An arginine stands beside a patch of leucine, isoleucine and phenylalanine side chains on the target, an HTH arsR-type domain-containing protein from unclassified Candidatus Peregrinibacteria. A 63-residue minibinder faces this patch with its first and third helices. All structures and binding effects here are computed rather than measured, and they may be mistaken.

Target sequence: MNILKRLFTSSARVKLMQLFLMNPDNEYFVRELTRVLNEQINSIRREVDNLKKIGLLTSRAKNRKKYFKLNASCLIYEELKNLFLKTMDAKDALIRKLSKLGEIEFILMSGVFLKKESPVDLLIVGTVDHSVIESFLDKEVDSRNPIRFSVMSKQDFLYRVDCNDMFVTKLLKDKSNIVGINKLTKQLSQFIS

Starting binder: NHLEELRSEAFKLLAIHSLFQGLDGSISADEAMRIFEDIMRRSKNKHVLKIAQFAYDIIKKNQ

Backbone model:
């Protein structure tokens, strides 16, 4: 059970805080946030204003848009970051358990784990049986809906990256996604550092 | 010392929750500030005190 969700009354607020605290160098404008987080525009506007009031976000104008970014100078930035990192411990534990199910080269986490719109919840690259992953997720993740995941070999994944496959490229370019394992840093340098 | 760590985490979450309740009007500014003062009286954890004091100052500024 996510204690942050129970204590914060706004789903948009939790999603915004998690996004900015976990991606401190990224900037976003409001319409982008509504799409990435799957929230209504008025909710996003209200909550970014609240986060500015406490000094957690700053904004600037660029190309006729107002961009928001984490303010690392916020007095309680480290305390907030550490609080949200403790909820991420479960995600790290899940990723570590997944990596033991086979020869895993790359794991990307999105969708339900980040409370955002995405084609999948997990992308798993390596040598592992789809049915093994499915059984593991059914036992380990308490979700009303089955976890949507994709498994592909390293060779197939890299081929699709080289061919600019829309599914793979969209997931890699979305900076709000979390990379849990990356043994392919050289091959993915144009997307992920 | 799991009990003290859990107590401190609960105080941090209560302070942050009450801060947003005060900002959105779900509780009055006076009630929010009393909650932060109570937290600061009950905890010796420096991170709890930092969050509670920060929340207090934000509510006071936005009265």
């Amino acid at each position: 059970m996510n204690i942050l969700k129970r204590l914060f009354t706004s789903s948009a607020r939790v999603k915004l805080m998690q996004l900015f605290l976990m991606n401190p160098d990224n900037e976003y404008f409001v319409r982008e946030l509504t799409r990435v987080l799957n929230e209504q525009i008025n909710s996003i506007r209200r909550e970014v204003d609240n986060l500015k009031k406490i000094g957690l976000l700053t904004s600037r104008a660029k190309n006729r848009k107002k961009y928001f970014k984490l303010n690392a100078s916020c007095l309680i930035y480290e305390e907030l970051k550490n609080l949200f990192l403790k909820t991420m411990d479960a995600k790290d534990a899940l990723i570590r358990k997944l990596s033991k199910l086979g020869e895993i080269e790359f794991i990307l986490m999105s969708g339900v784990f980040l409370k955002k719109e995405s084609p999948v919840d997990l992308l798993i690259v390596g040598t592992v049986d789809h049915s093994v992953i499915e059984s593991f997720l059914d036992k380990e993740v308490d979700s009303r809906n089955p976890i949507r995941f994709s498994v592909m070999s390293k060779q197939d994944f890299l081929y699709r990256v080289d061919c600019n496959d829309m599914f793979v490229t969209k997931l890699l370019k979305d900076k709000s996604n979390i990379v849990g394992i990356n043994k392919l840093t050289k091959q993915l340098s144009q997307f992920i550092s | 010392n799991h009990l003290e760590e859990l107590r401190s985490e609960a105080f941090k979450l209560l302070a942050i929750h009450s801060l947003f309740q005060g900002l959105d009007g779900s509780i009055s500014a006076d009630e929010a500030m009393r909650i932060f003062e109570d937290i600061m009286r009950r905890s010796k954890n420096k991170h709890v005190l930092k969050i509670a004091q920060f929340a207090y100052d934000i509510i006071k500024k936005n009265q």

Each variant is built on, and compared with, the best design so far, called the parent.

## Variant 1: position 50

The predicted verdict on K to Q at position 50, in helix 3, is essentially unchanged binding. Lysine forms a salt bridge with target E79 and a hydrogen bond to the backbone of target L75, while glutamine only grazes L75. Binder K12 now pairs with E79, which may compensate. The parent stays.

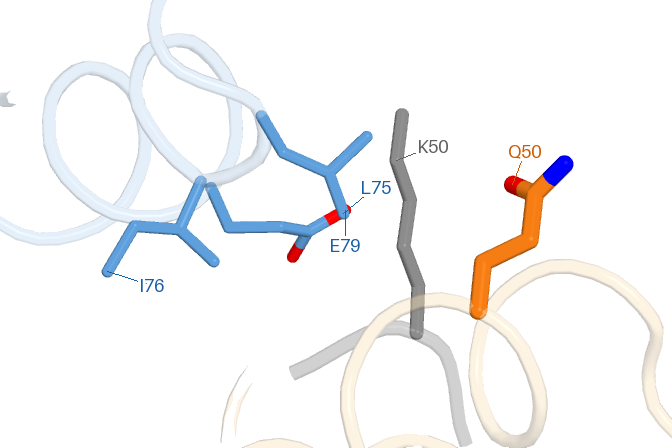
K to Q at position 50 near target L75, I76 and E79, with the old side chain gray, the new one orange and target residues blue. These views use one predicted model apiece and draw its polar contacts as dashes; only those that persist from model to model count as bonds in the text.

## Variant 2: position 9

When E to R at position 9 is modeled, the complex is about as stable as before. This helix 1 swap turns a salt bridge with target K86 into a meeting of like charges, so the bridge probably contributes little. The parent keeps E9.

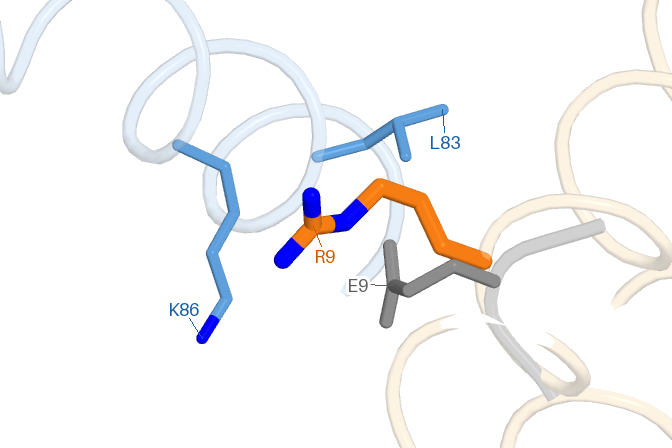
E to R at position 9, with target L83 and K86.

## Variant 3: position 23

With L to I at position 23, predicted engagement with the target intensifies. Leucine on helix 1 hardly reaches target I54, whereas isoleucine rests against both I54 and target N50. Branching nearer the backbone may fit this spot better. Elsewhere, binder F20 gains target I54 and binder K50 loses its backbone hydrogen bond. This variant becomes the parent.

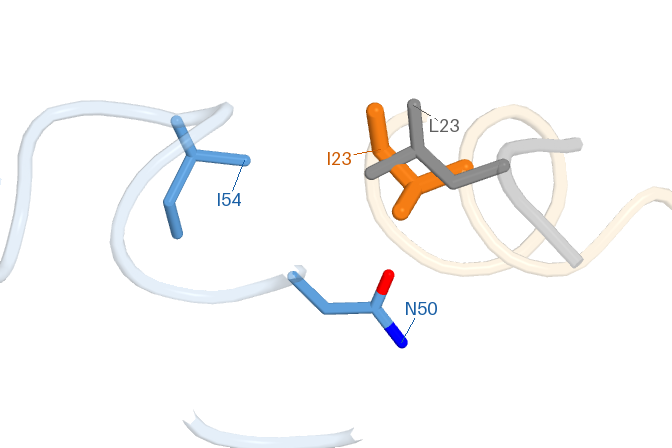
L to I at position 23, with target N50 and I54.

## Variant 4: positions 47 and 50

Where H to R at position 47 and K to Q at position 50 are made together, predicted affinity climbs sharply. Histidine hydrogen-bonds to target E79. Arginine, longer and reliably charged, forms a salt bridge with E79 and also hydrogen-bonds to the backbone of target L75. Position 50 only brushes L75 before and after.

The glutamine swap was neutral on the starting binder, which points toward the arginine, though that swap is not tested alone. Both carry forward.

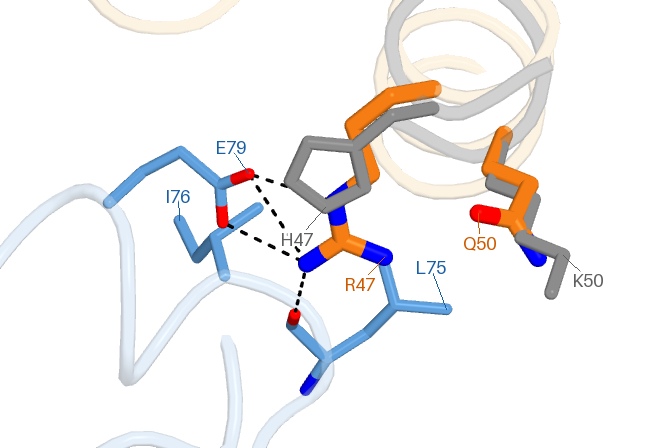
H to R at position 47 and K to Q at position 50, with target L75, I76 and E79.

## Variant 5: position 23

For predicted binding, I to L at position 23 is roughly neutral. Isoleucine lies against target N50, K53 and I54, and the restored leucine merely skims them. The earlier advantage of isoleucine may depend on the rest of the binder, since looser contact has no clear cost here. I23 stays.

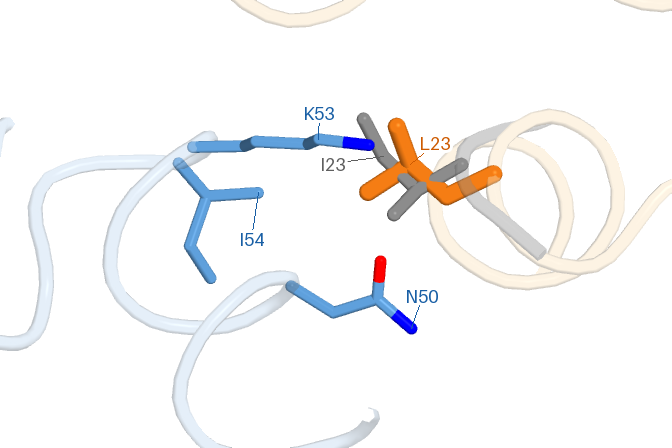
I to L at position 23, with target N50, K53 and I54.

## Variant 6: position 50

The computed verdict on Q to E at position 50 is little change in binding. Both side chains make only glancing contact with target L75, so the added charge apparently has little to act on. The parent keeps Q50.

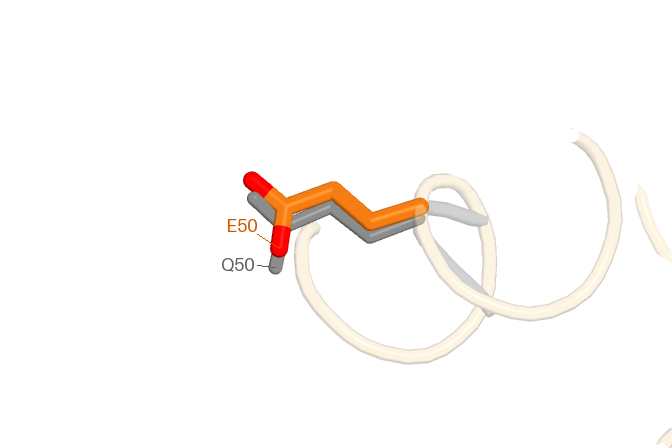
Q to E at position 50, with no target residue close enough to be drawn.

## Variant 7: position 20

When F to Y at position 20 is modeled, the complex is strongly destabilized. Either ring, projecting from helix 1, sits among target F8, R13, M17, L51 and I54, so the contacts alone do not explain the loss. A likely reason is that tyrosine's hydroxyl enters a mostly nonpolar pocket, giving up water without finding a hydrogen-bond partner. F20 stays.

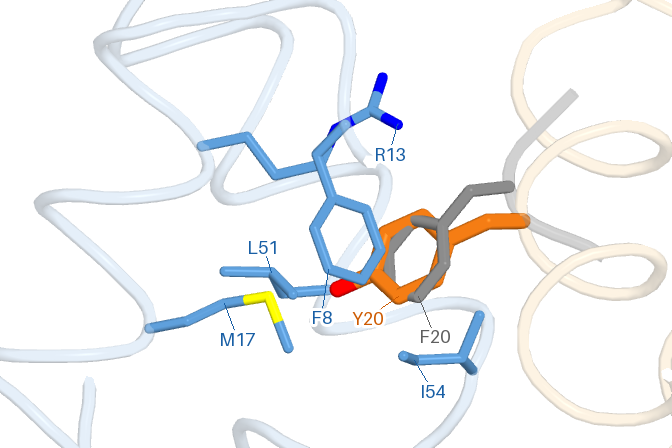
F to Y at position 20, with target F8, R13, M17, L51 and I54.

## Variant 8: position 50

With Q to F at position 50, predicted engagement fades. The ring makes fuller contact with target L75 than glutamine does, but binder F20 loses target M17 and binder I23 loses target I54. Added bulk here may unseat helix 1. The swap is dropped.

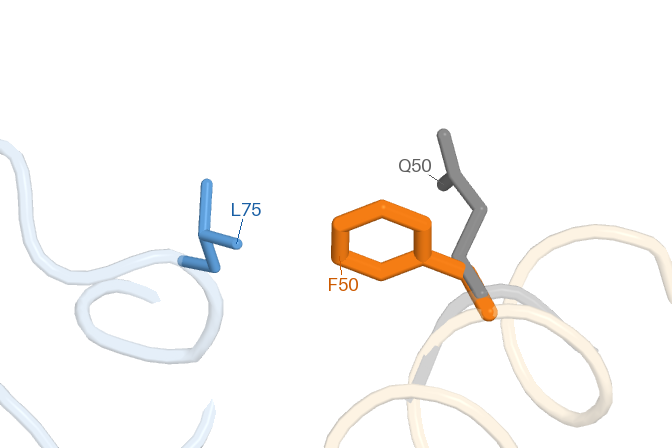
Q to F at position 50, with target L75.

## Variant 9: position 62

Where N to D at position 62 is made, predicted affinity is roughly preserved. Aspartate, near the end of helix 3, keeps asparagine's contact with target K53 and adds a salt bridge to it. Binder D24 gains a hydrogen bond to target T9, but binder I23 loses target K53 and I54, perhaps offsetting these gains. N62 stays.

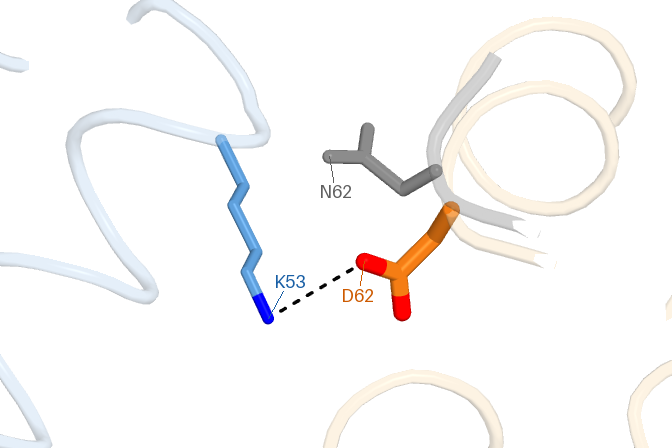
N to D at position 62, with target K53.

## Variant 10: positions 20 and 62

For predicted binding, F to Y at position 20 with N to F at position 62 is highly detrimental. Tyrosine keeps most of the pocket but loses target F8, while F62 leans on target K53 as asparagine does. Tyrosine alone already gives a large loss, so the effect of F62 cannot be separated out. Neither is kept.

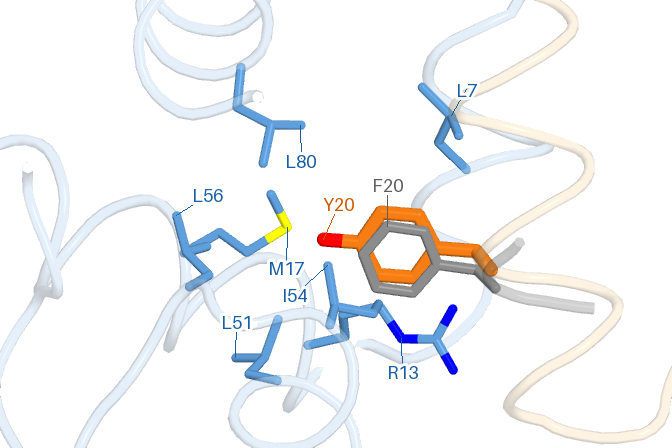
F to Y at position 20, with nearby target residues including R13, M17, L51 and I54.

## Variant 11: positions 13 and 54

The predicted verdict on L to E at position 13 with F to K at position 54 is reduced binding. On helix 1, L13 only grazes target L7, while glutamate meets target L83 and forms a salt bridge with target K86. On helix 3, F54 covers target L75 and I76, while lysine retains only L75. Binder F20 also loses target F8 and M17.

Trading nonpolar cover for charge may be the cost, but neither swap is isolated. The parent stays.

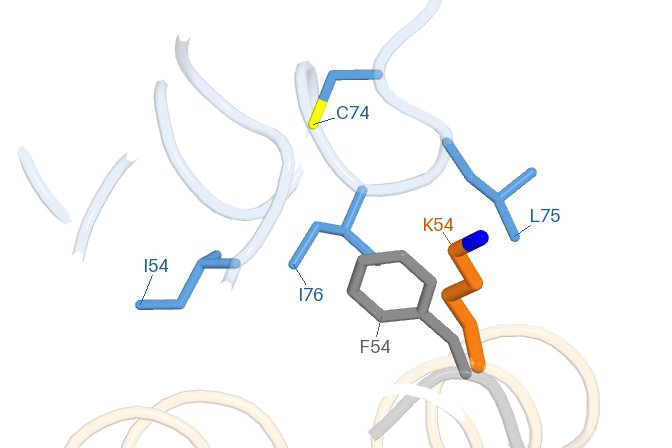
F to K at position 54, with target I54, C74, L75 and I76.

## Variant 12: position 17

When H to L at position 17 is modeled, the complex is stabilized. Histidine on helix 1 touches target L7 and hydrogen-bonds to its backbone. Leucine gives up that bond but nestles against both L7 and target F8, and binder F20 now reaches target L80. Nonpolar contact seems worth more here than the hydrogen bond. This variant becomes the parent.

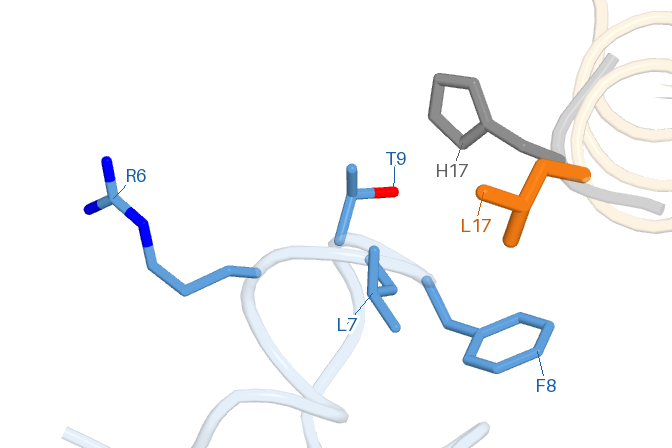
H to L at position 17, with target R6, L7, F8 and T9.

## Variant 13: position 62

With N to Q at position 62, predicted engagement weakens. Both amides contact target K53, and the only contact lost is between binder F20 and target L80. The longer side chain may shift the binder, but the contacts offer no firm explanation. N62 stays.

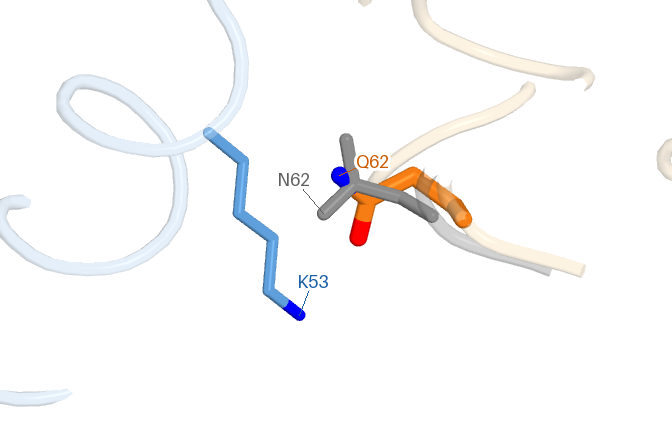
N to Q at position 62, with target K53.

## Variant 14: position 47

Where R to S at position 47 is made, predicted affinity slips. Serine is too short to replace the salt bridge to target E79 or the hydrogen bond to the backbone of target L75. Binder K12 pairs with E79 instead, apparently without making up the difference. This supports a role for R47, which stays.

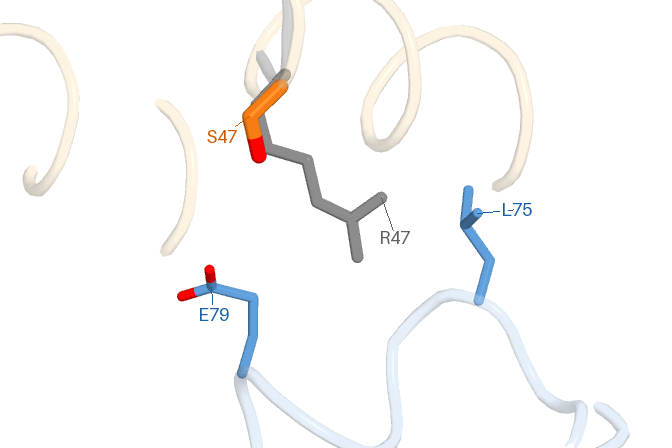
R to S at position 47, with target L75 and E79.

## Variant 15: position 16

For predicted binding, I to L at position 16 is detrimental. Isoleucine on helix 1 contacts target I76 and E79, while leucine keeps I76 and trades E79 for target L80. The two are equal in size, so shape probably matters, though the contacts show no obvious defect. I16 stays.

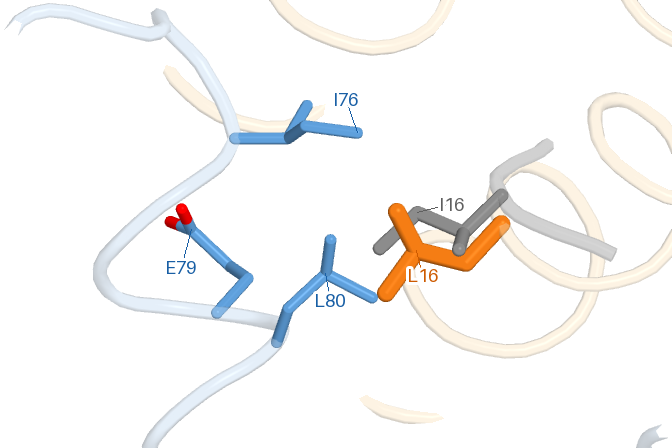
I to L at position 16, with target I76, E79 and L80.

## Variant 16: position 58

The computed verdict on I to F at position 58 is greatly reduced binding. Isoleucine on helix 3 rests on target I54, and the larger ring touches target K53 as well. It may act as a wedge: binder L19 loses target I54, F20 loses target L80, and I23 loses target K53. Binder D24 also comes near the like charge of target E47. The swap is dropped.

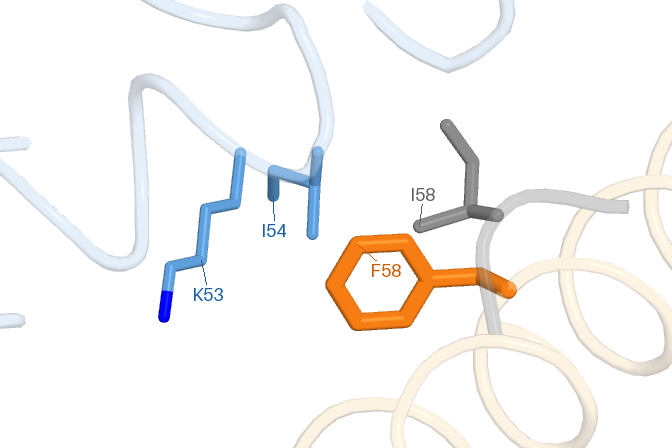
I to F at position 58, with target K53 and I54.

## What this target wants

The best design is variant 12, which carries L17, I23, R47 and Q50. Its interface is modeled with confidence, and it is predicted to bind far better than the starting binder.

Final binder: NHLEELRSEAFKLLAILSLFQGIDGSISADEAMRIFEDIMRRSKNKRVLQIAQFAYDIIKKNQ

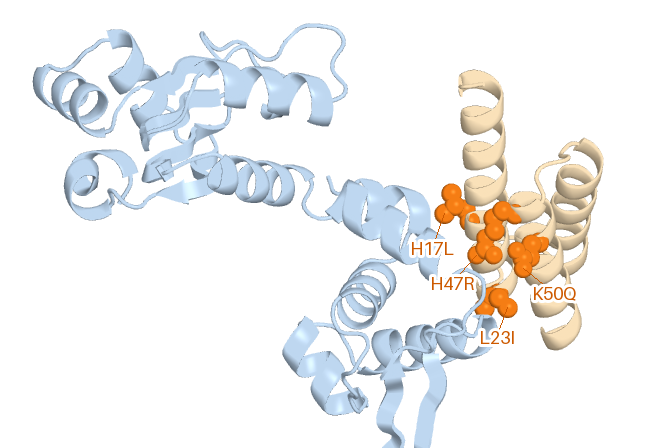
The whole final complex, with the target pale blue, the binder pale orange and side chains that differ from the start as orange spheres.

The predictions favor a closely fitted nonpolar center. On the binder, that means phenylalanine at 20 in the pocket around target F8, M17 and L51, leucine at 17 against target L7 and F8, and isoleucine at 16 beside target I76. Binder L19, I23 and I58 surround target I54, with leucine also tolerated at 23. Binder I51 and F54 cover the target's L75 and I76 loop, though neither is varied alone.

Among polar positions, the predictions favor arginine at 47, long enough to reach both target E79 and the L75 backbone. Binder D24 pairs with target R13 but is never swapped. Position 50 accepts a polar side chain such as glutamine or glutamate, and 62 a short one, asparagine or aspartate.

The models argue against a hydroxyl on the ring at 20, aromatic bulk at 50 or 58, leucine at 16, serine at 47, glutamine at 62, and charges introduced together at 13 and 54. Salt bridges to target K53 or K86 bring no clear predicted gain, and an added contact is a poor trade when it appears to loosen the nonpolar center.